Researcher: What surface does this nanobody cover on its target, a helix-turn-helix transcriptional regulator from Alphaproteobacteria?

The target sequence is: MPKVADTSEHERDLGKLGDAIRARRQALKVSQEALADAAGINRTHMGEVERGKRNISFMSIVKIATAMDAKASDIIAEAGL

The starting nanobody is: EVQLLESGGGLVQPGGSLRLSCAASGFTFSDVFMSWVRQAPGKGPEWVSGINDQEGRTYYADSVKGRFTISRDNSKNTLYLQMNSLRAEDTAVYYCARGGLIGVTHGPGYRGQGTLVTVSS

In silico complex, binder last:
């Protein structure tokens, strides 16, 4: 179904999510690799997530948020989603 | 119940050294990513260093690379931070944190009461 979701909309949303994650990580002064390890996320995947290039699962969002002492809902809100 | 107890803080001159310890109990220490976090008066928490459950993978904030060394002794359930070449900017309360980088929300609190490090001439 090509009209279920616009690919550009998905890319924008993933980019917003990645930006929110990156902003929180940078405020904590945490390296990308440390966040990935602490969250139990593959280090390659973590870089892709922050760049909006990976459609991550809800549980991965929860793990990343938890590692940064945040609620997934707060990160999603900060992303404007 | 989970307990984390930081110790080893104190007053030290710039250029000096301190070694912090964190005694852990109430969980399987060897299975958990551990961090040091610091908080200066009036500022938010800042991640300092982390070490995964596998020996050899350590992580450091840019501000402390080359000066601080994180380590763990799983047989003693103890996390360490060797701080060398201390600067006034390192003045903060230092916490150890488990299960993440800050160790506070979405469950039981996972950070201790902290130990004060003051670097002053």
């Amino acid at each position: 179904m090509p009209k279920v979701a616009d690919t550009s909309e998905h890319e924008r949303d993933l980019g917003k999510l990645g930006d929110a994650i990156r902003a929180r990580r940078q405020a904590l002064k945490v390296s990308q690799e440390a966040l990935a390890d602490a969250a139990g996320i593959n280090r390659t995947h973590m870089g892709e997530v922050e760049r909006g290039k990976r459609n991550i699962s809800f549980m991965s969002i929860v793990k990343i948020a938890t590692a940064m002492d945040a609620k997934a809902s707060d990160i999603i809100a900060e992303a404007g989603l | 119940e989970v307990q984390l107890l930081e110790s080893g803080g104190g007053l030290v001159q710039p250029g000096g050294s301190l070694r912090l310890s964190c005694a852990a109990s109430g969980f399987t220490f060897s299975d958990v990513f551990m961090s040091w976090v610091r908080q200066a008066p009036g500022k938010g928490p800042e991640w300092v260093s982390g070490i995964n459950d596998q020996e050899g993978r350590t992580y450091y904030a840019d501000s402390v690379k080359g000066r601080f060394t994180i380590s763990r002794d799983n047989s003693k359930n103890t996390l360490y931070l060797q701080m060398n070449s201390l600067r006034a900017e390192d003045t903060a309360v230092y916490y150890c944190a488990r299960g993440g980088l800050i160790g506070v929300t979405h469950g039981p609190g996972y950070r201790g009461q902290g130990t004060l490090v003051t670097v002053s001439s």

Modeller: It covers a patch of helices and loops where the target's nonpolar L28, V30, A34, L35, A38 and A67 lie alongside acidic E33, D37 and D69, with basic R43 nearby. The binder's CDR1 and CDR2 meet the helix bearing D37, its framework touches L28 through V30, and its CDR3 reaches across the nonpolar residues to D69. Numbering is sequential along each chain, without an antibody scheme. All structures and binding outcomes here are computed, not measured.

Researcher: The starting design is our incumbent, the best so far. What does the first trial, Y59R, do to it?

Modeller: The binder's Y59, in CDR2, lies against target E33, A34 and D37 and hydrogen-bonds to D37. Arginine is expected to reduce affinity sharply, and no reliable bound structure emerges. A positive charge looks suited to this acidic helix, but the long, charged side chain may fit poorly over A34.

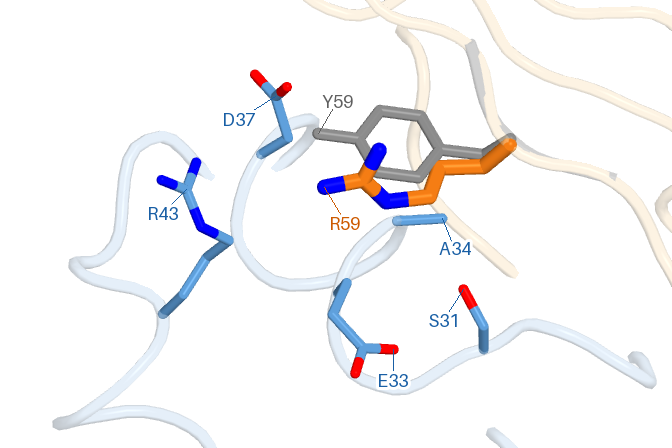
Y59R is laid onto the earlier pose, with the old side chain gray, the new one orange and target residues, including E33, A34 and D37, blue. The close-ups each come from a single predicted structure, whose polar contacts are dashed; the description keeps to bonds found in a majority of the models.

Researcher: What about G100S with H106R, both in CDR3?

Modeller: G100 only grazes target A38 and A67, while H106 rests on T66. The pair is expected to enhance affinity, and both substitutions pass into the new incumbent. S100 now sits against target A67 and D69, and R106 against D69, although binder I102 loses its contact there. Serine may fill a small gap, and arginine may suit the acidic surroundings, but their contributions cannot be separated.

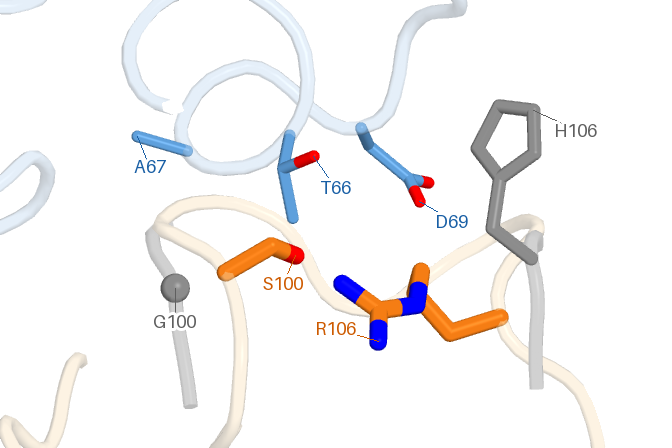
G100S and H106R appear beside target T66, A67 and D69, with the old binder laid onto the new pose.

Researcher: On that background, how do F33Y and R57W fare?

Modeller: F33 in CDR1 covers target D37 and A38, and R57 in CDR2 sits near the like charge of target R43. Together the substitutions are expected to reduce affinity greatly. The variant cannot be placed with confidence, so there are no contacts to show whether the added hydroxyl, the bulky indole or both are responsible.

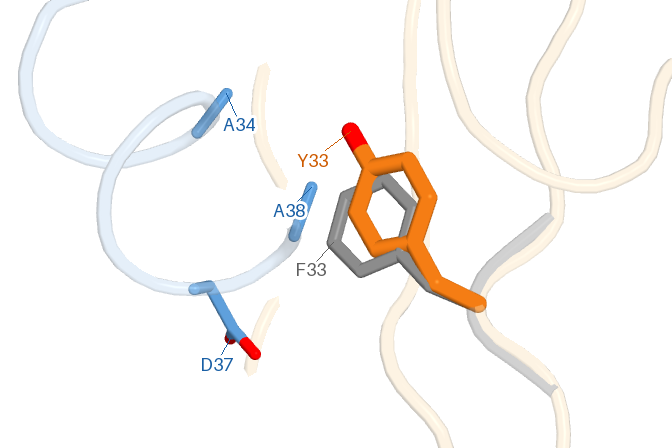
F33Y is overlaid on the earlier pose near target A34, D37 and A38.

Researcher: And V104Y alone?

Modeller: V104 in CDR3 hydrogen-bonds to target D69 through its backbone. Predicted affinity is essentially unchanged, so the incumbent keeps valine. Tyrosine only brushes D69, which suggests that its ring finds little extra surface to cover.

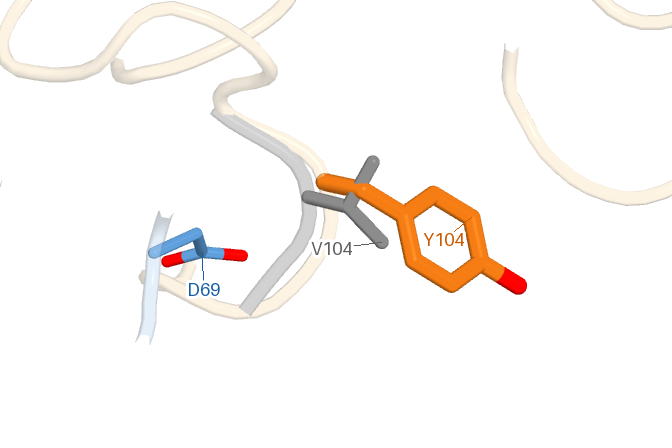
V104Y is shown with target D69.

Researcher: What happens with N52K and R57E in CDR2?

Modeller: N52 touches and hydrogen-bonds to target D37, while R57 is close to target R43. This combination is expected to reduce affinity by a wide margin. E57 forms a salt bridge with R43 but also lies near negative D37, and K52 gives up the hydrogen bond and approaches positive R43. With opposite target charges so close together, attraction to one probably brings repulsion from the other.

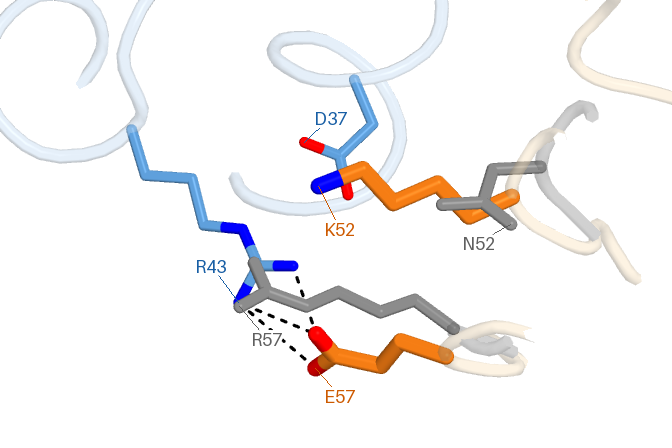
N52K and R57E are drawn with target D37 and R43.

Researcher: How does Y59M compare with the incumbent?

Modeller: It replaces the ring lying along target E33, A34 and D37, together with the hydrogen bond to D37. A large reduction in affinity is expected. No dependable pose results, though one possibility is that flexible methionine settles poorly on this helix face.

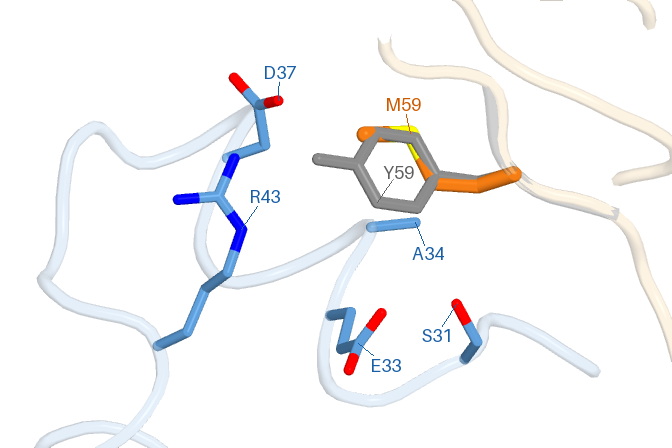
Y59M is superimposed on the earlier pose beside target E33, A34 and D37.

Researcher: Suppose R57E is paired with T105R.

Modeller: R57 neighbours target R43, and T105 in CDR3 nestles against target D69, with hydrogen bonds involving both backbone and side chain. The pair is expected to reduce affinity severely, and the binding geometry becomes uncertain. Arginine might disrupt the close bonding around D69 despite its complementary charge, but R57E could also account for the loss.

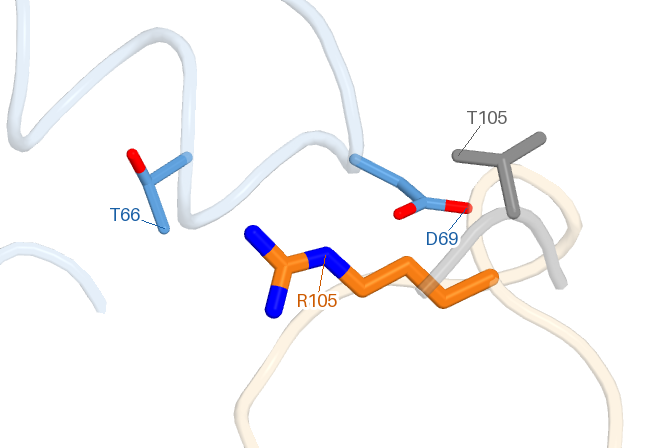
T105R is placed on the earlier pose near target T66 and D69.

Researcher: What comes of F33T with S100I?

Modeller: F33 contacts target D37 and A38, and S100 contacts A67 and D69. Expected affinity falls steeply, with no trustworthy structure for the complex. Threonine removes aromatic surface while isoleucine adds branched bulk, and either could spoil the fit.

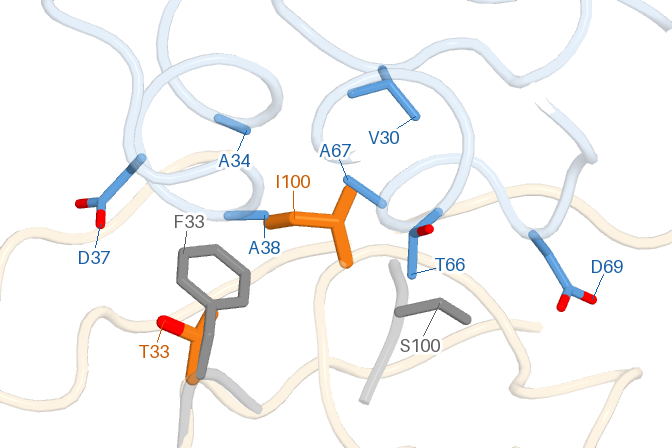
F33T and S100I are laid onto the earlier pose among target D37, A38, A67 and D69.

Researcher: And F33Q, with nothing else changed?

Modeller: Here only the phenyl ring over target D37 and A38 is replaced. That alone is expected to reduce affinity greatly. The pose is unresolved, but a flat, nonpolar ring plausibly covers the helix around little A38 better than a flexible amide can.

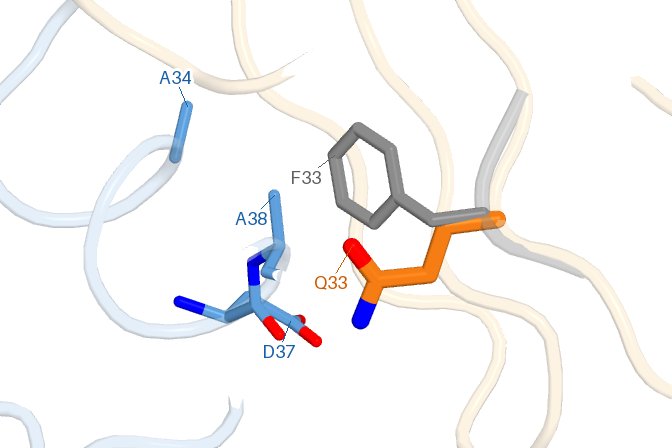
F33Q is shown on the earlier pose with target A34, D37 and A38.

Researcher: What does Y59V do?

Modeller: The incumbent's tyrosine spans target E33, A34 and D37, bonding to the last. Valine is expected to reduce affinity sharply. It reaches only A34, and other binder residues let go too: E46 loses its contact with target K29, W47 its backbone hydrogen bond with L28, and N52 its hydrogen bond to D37. The binder appears to shift, although those losses need not be what causes the drop.

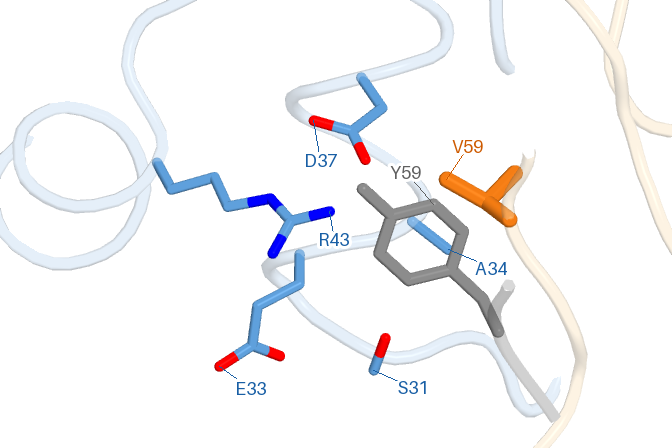
Y59V appears with target E33, A34 and D37.

Researcher: How about L101Y and V104R in CDR3?

Modeller: L101 sits among target V30, L35, A38 and A67, and its backbone hydrogen-bonds to that of A67. V104's backbone bonds to target D69. Changing both is expected to reduce affinity heavily, and leaves no credible pose. Tyrosine may be too large for the leucine's nonpolar niche, but this trial does not separate it from V104R.

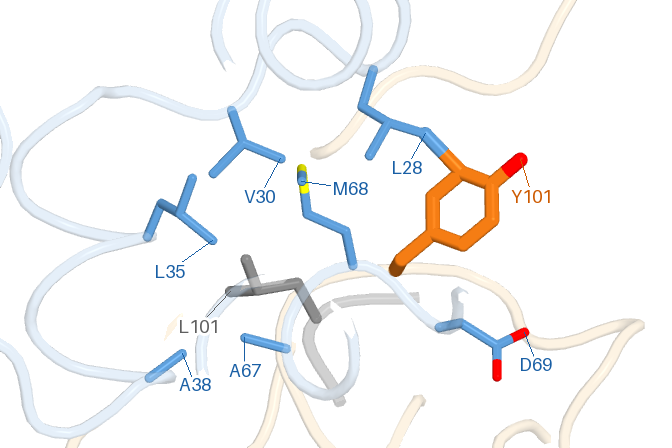
L101Y is drawn among target V30, L35, A38 and A67.

Researcher: What if S100Y accompanies V104Y?

Modeller: S100 lies against target A67 and D69, and V104 has its backbone bond to D69. The predictions give a large reduction in affinity. Y100 contacts target T66 and A67, Y104 hardly reaches D69, and binder R106 gains a salt bridge with D69. Since V104Y alone makes little difference, S100Y is the likelier cause, perhaps because its bulk displaces the loop.

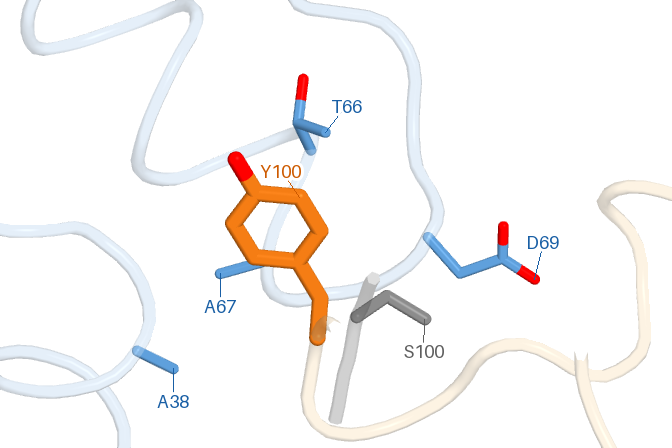
S100Y is shown beside target A38, T66, A67 and D69.

Researcher: What is the prediction for Y59T?

Modeller: Again the substitution removes a tyrosine that touches target E33, A34 and D37 and hydrogen-bonds to D37. It is expected to leave affinity about the same, and the incumbent stays. Threonine touches E33 and A34, and binder L101 picks up A34. Yet E46, W47 and N52 lose the same interactions as with valine. A hydroxyl may suit this acidic surface better than valine's methyl, but the contacts do not fully explain so large a difference.

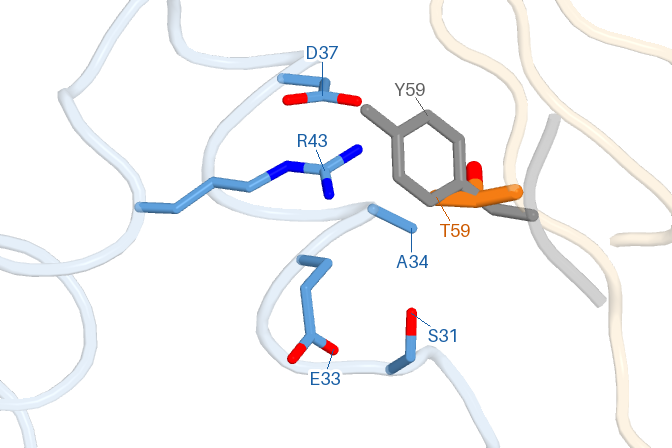
Y59T is pictured near target E33, A34 and D37.

Researcher: And Y59W?

Modeller: This puts a larger aromatic group in tyrosine's place along target E33, A34 and D37. It is expected to reduce affinity greatly, and no convincing arrangement is found. Aromatic character alone seems insufficient, as the indole is wider and lacks the hydroxyl that tyrosine and threonine share.

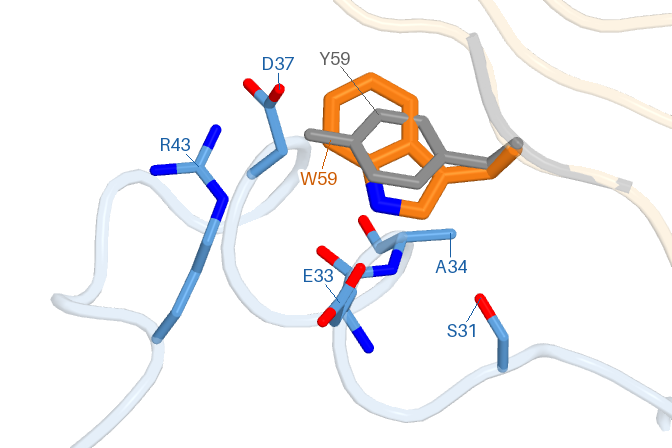
Y59W is overlaid on the earlier pose by target E33, A34 and D37.

Researcher: How does I102E fare in CDR3?

Modeller: I102 leans on target L28. Glutamate is expected to bring a steep reduction in affinity. The variant has no reliable pose, but a carboxylate would probably be a poor partner for leucine, and nearby target D69 could repel it.

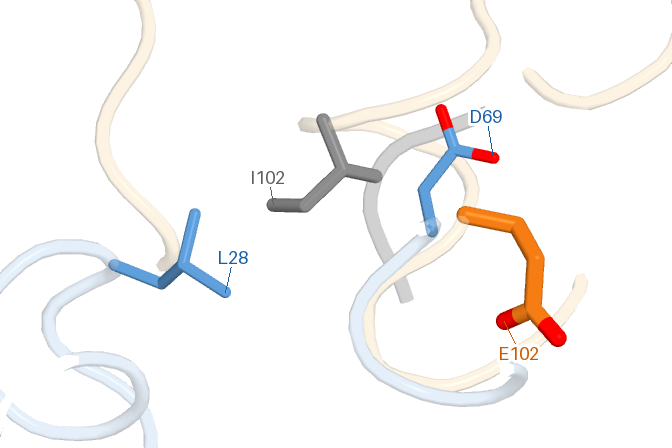
I102E is drawn with target L28 and D69.

Researcher: What about I102L?

Modeller: The side chain against target L28 keeps its size and changes its branching. This is expected to enhance affinity, so L102 joins S100 and R106 in the incumbent. Leucine still touches L28, and its backbone now hydrogen-bonds to target D69, as do binder S100 and the backbone of G103. R106 also gains contact with target T66. In exchange, binder E46 leaves target K29, W47 loses its backbone bond with L28, and L101 leaves L35. Moving the branch away from the backbone may let CDR3 close more snugly around D69.

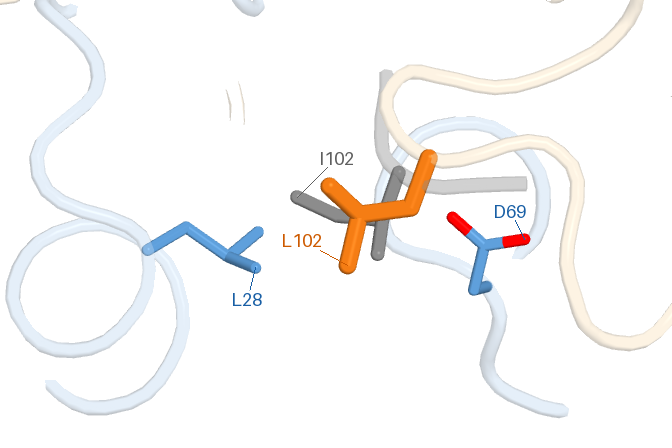
I102L appears alongside target L28 and D69.

Researcher: From that incumbent, what do R57K and L101I do?

Modeller: R57 now forms a salt bridge with target D37 and lies against R43 despite their like charges. L101 touches target V30, A38 and A67, with its backbone bond to A67. The pair is expected to reduce affinity and is not kept. K57 bridges to target E33 instead, staying near R43 without resting on it, while I101 retains leucine's partners. The altered salt bridge or a subtler change of shape at 101 could be responsible.

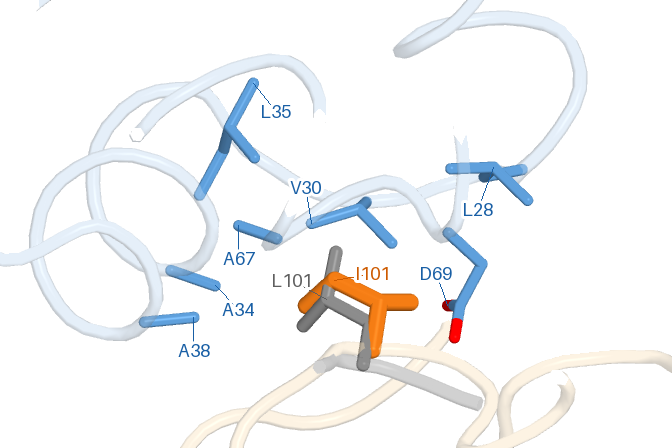
L101I is shown among target V30, L35, A38 and A67.

Researcher: And S100R?

Modeller: S100 touches target A67 and hydrogen-bonds to D69. Arginine is expected to reduce affinity sharply, and the binder's placement becomes uncertain. Although D69 offers an opposite charge, there is probably too little room, consistent with the trials containing isoleucine or tyrosine here.

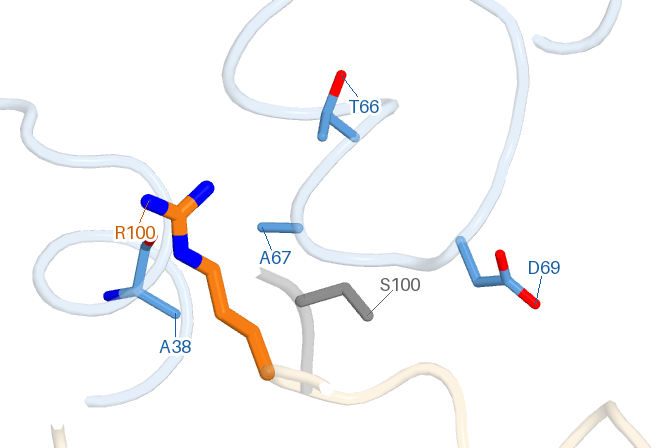
S100R is laid onto the earlier sequence's position 100, with target A38, T66, A67 and D69 drawn.

Researcher: Which design ranks highest overall?

Modeller: The one carrying G100S, I102L and H106R, which together are expected to enhance affinity greatly over the start. Its interface is predicted with confidence.

Its sequence is: EVQLLESGGGLVQPGGSLRLSCAASGFTFSDVFMSWVRQAPGKGPEWVSGINDQEGRTYYADSVKGRFTISRDNSKNTLYLQMNSLRAEDTAVYYCARGSLLGVTRGPGYRGQGTLVTVSS

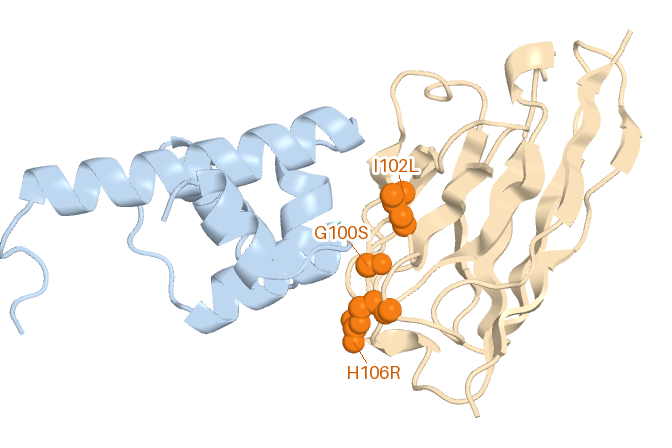
The whole final complex shows the target in pale blue and the binder in pale orange, with the side chains from G100S, I102L and H106R as orange spheres.

Researcher: So what does this target want from a binder?

Modeller: The predictions favor a CDR3 that covers the nonpolar patch and surrounds target D69 with hydrogen bonds. That means a small residue such as serine at binder position 100, leucine at 101 against target V30, A38 and A67, and leucine at 102 against L28. The binder's backbone from 102 through 105 bonds to D69, helped by the S100 and T105 side chains. Position 104 tolerates tyrosine as well as valine, and R106 rests on target T66.

Along the helix bearing target D37, they favor phenylalanine at binder position 33 and tyrosine at 59, where threonine does about as well, with N52 and R57 retained. The preferences at 52, 57, 101, 105 and 106 are less certain, because those positions change only in paired substitutions.

They argue against bulk at 100, a negative charge at 102, glutamine at 33, and arginine, methionine, valine or tryptophan at 59. They also give little support to adding a charge merely because the target has an opposite one nearby. On this surface, predicted affinity seems to depend more on side chains that fit closely and leave the backbone able to make its hydrogen bonds.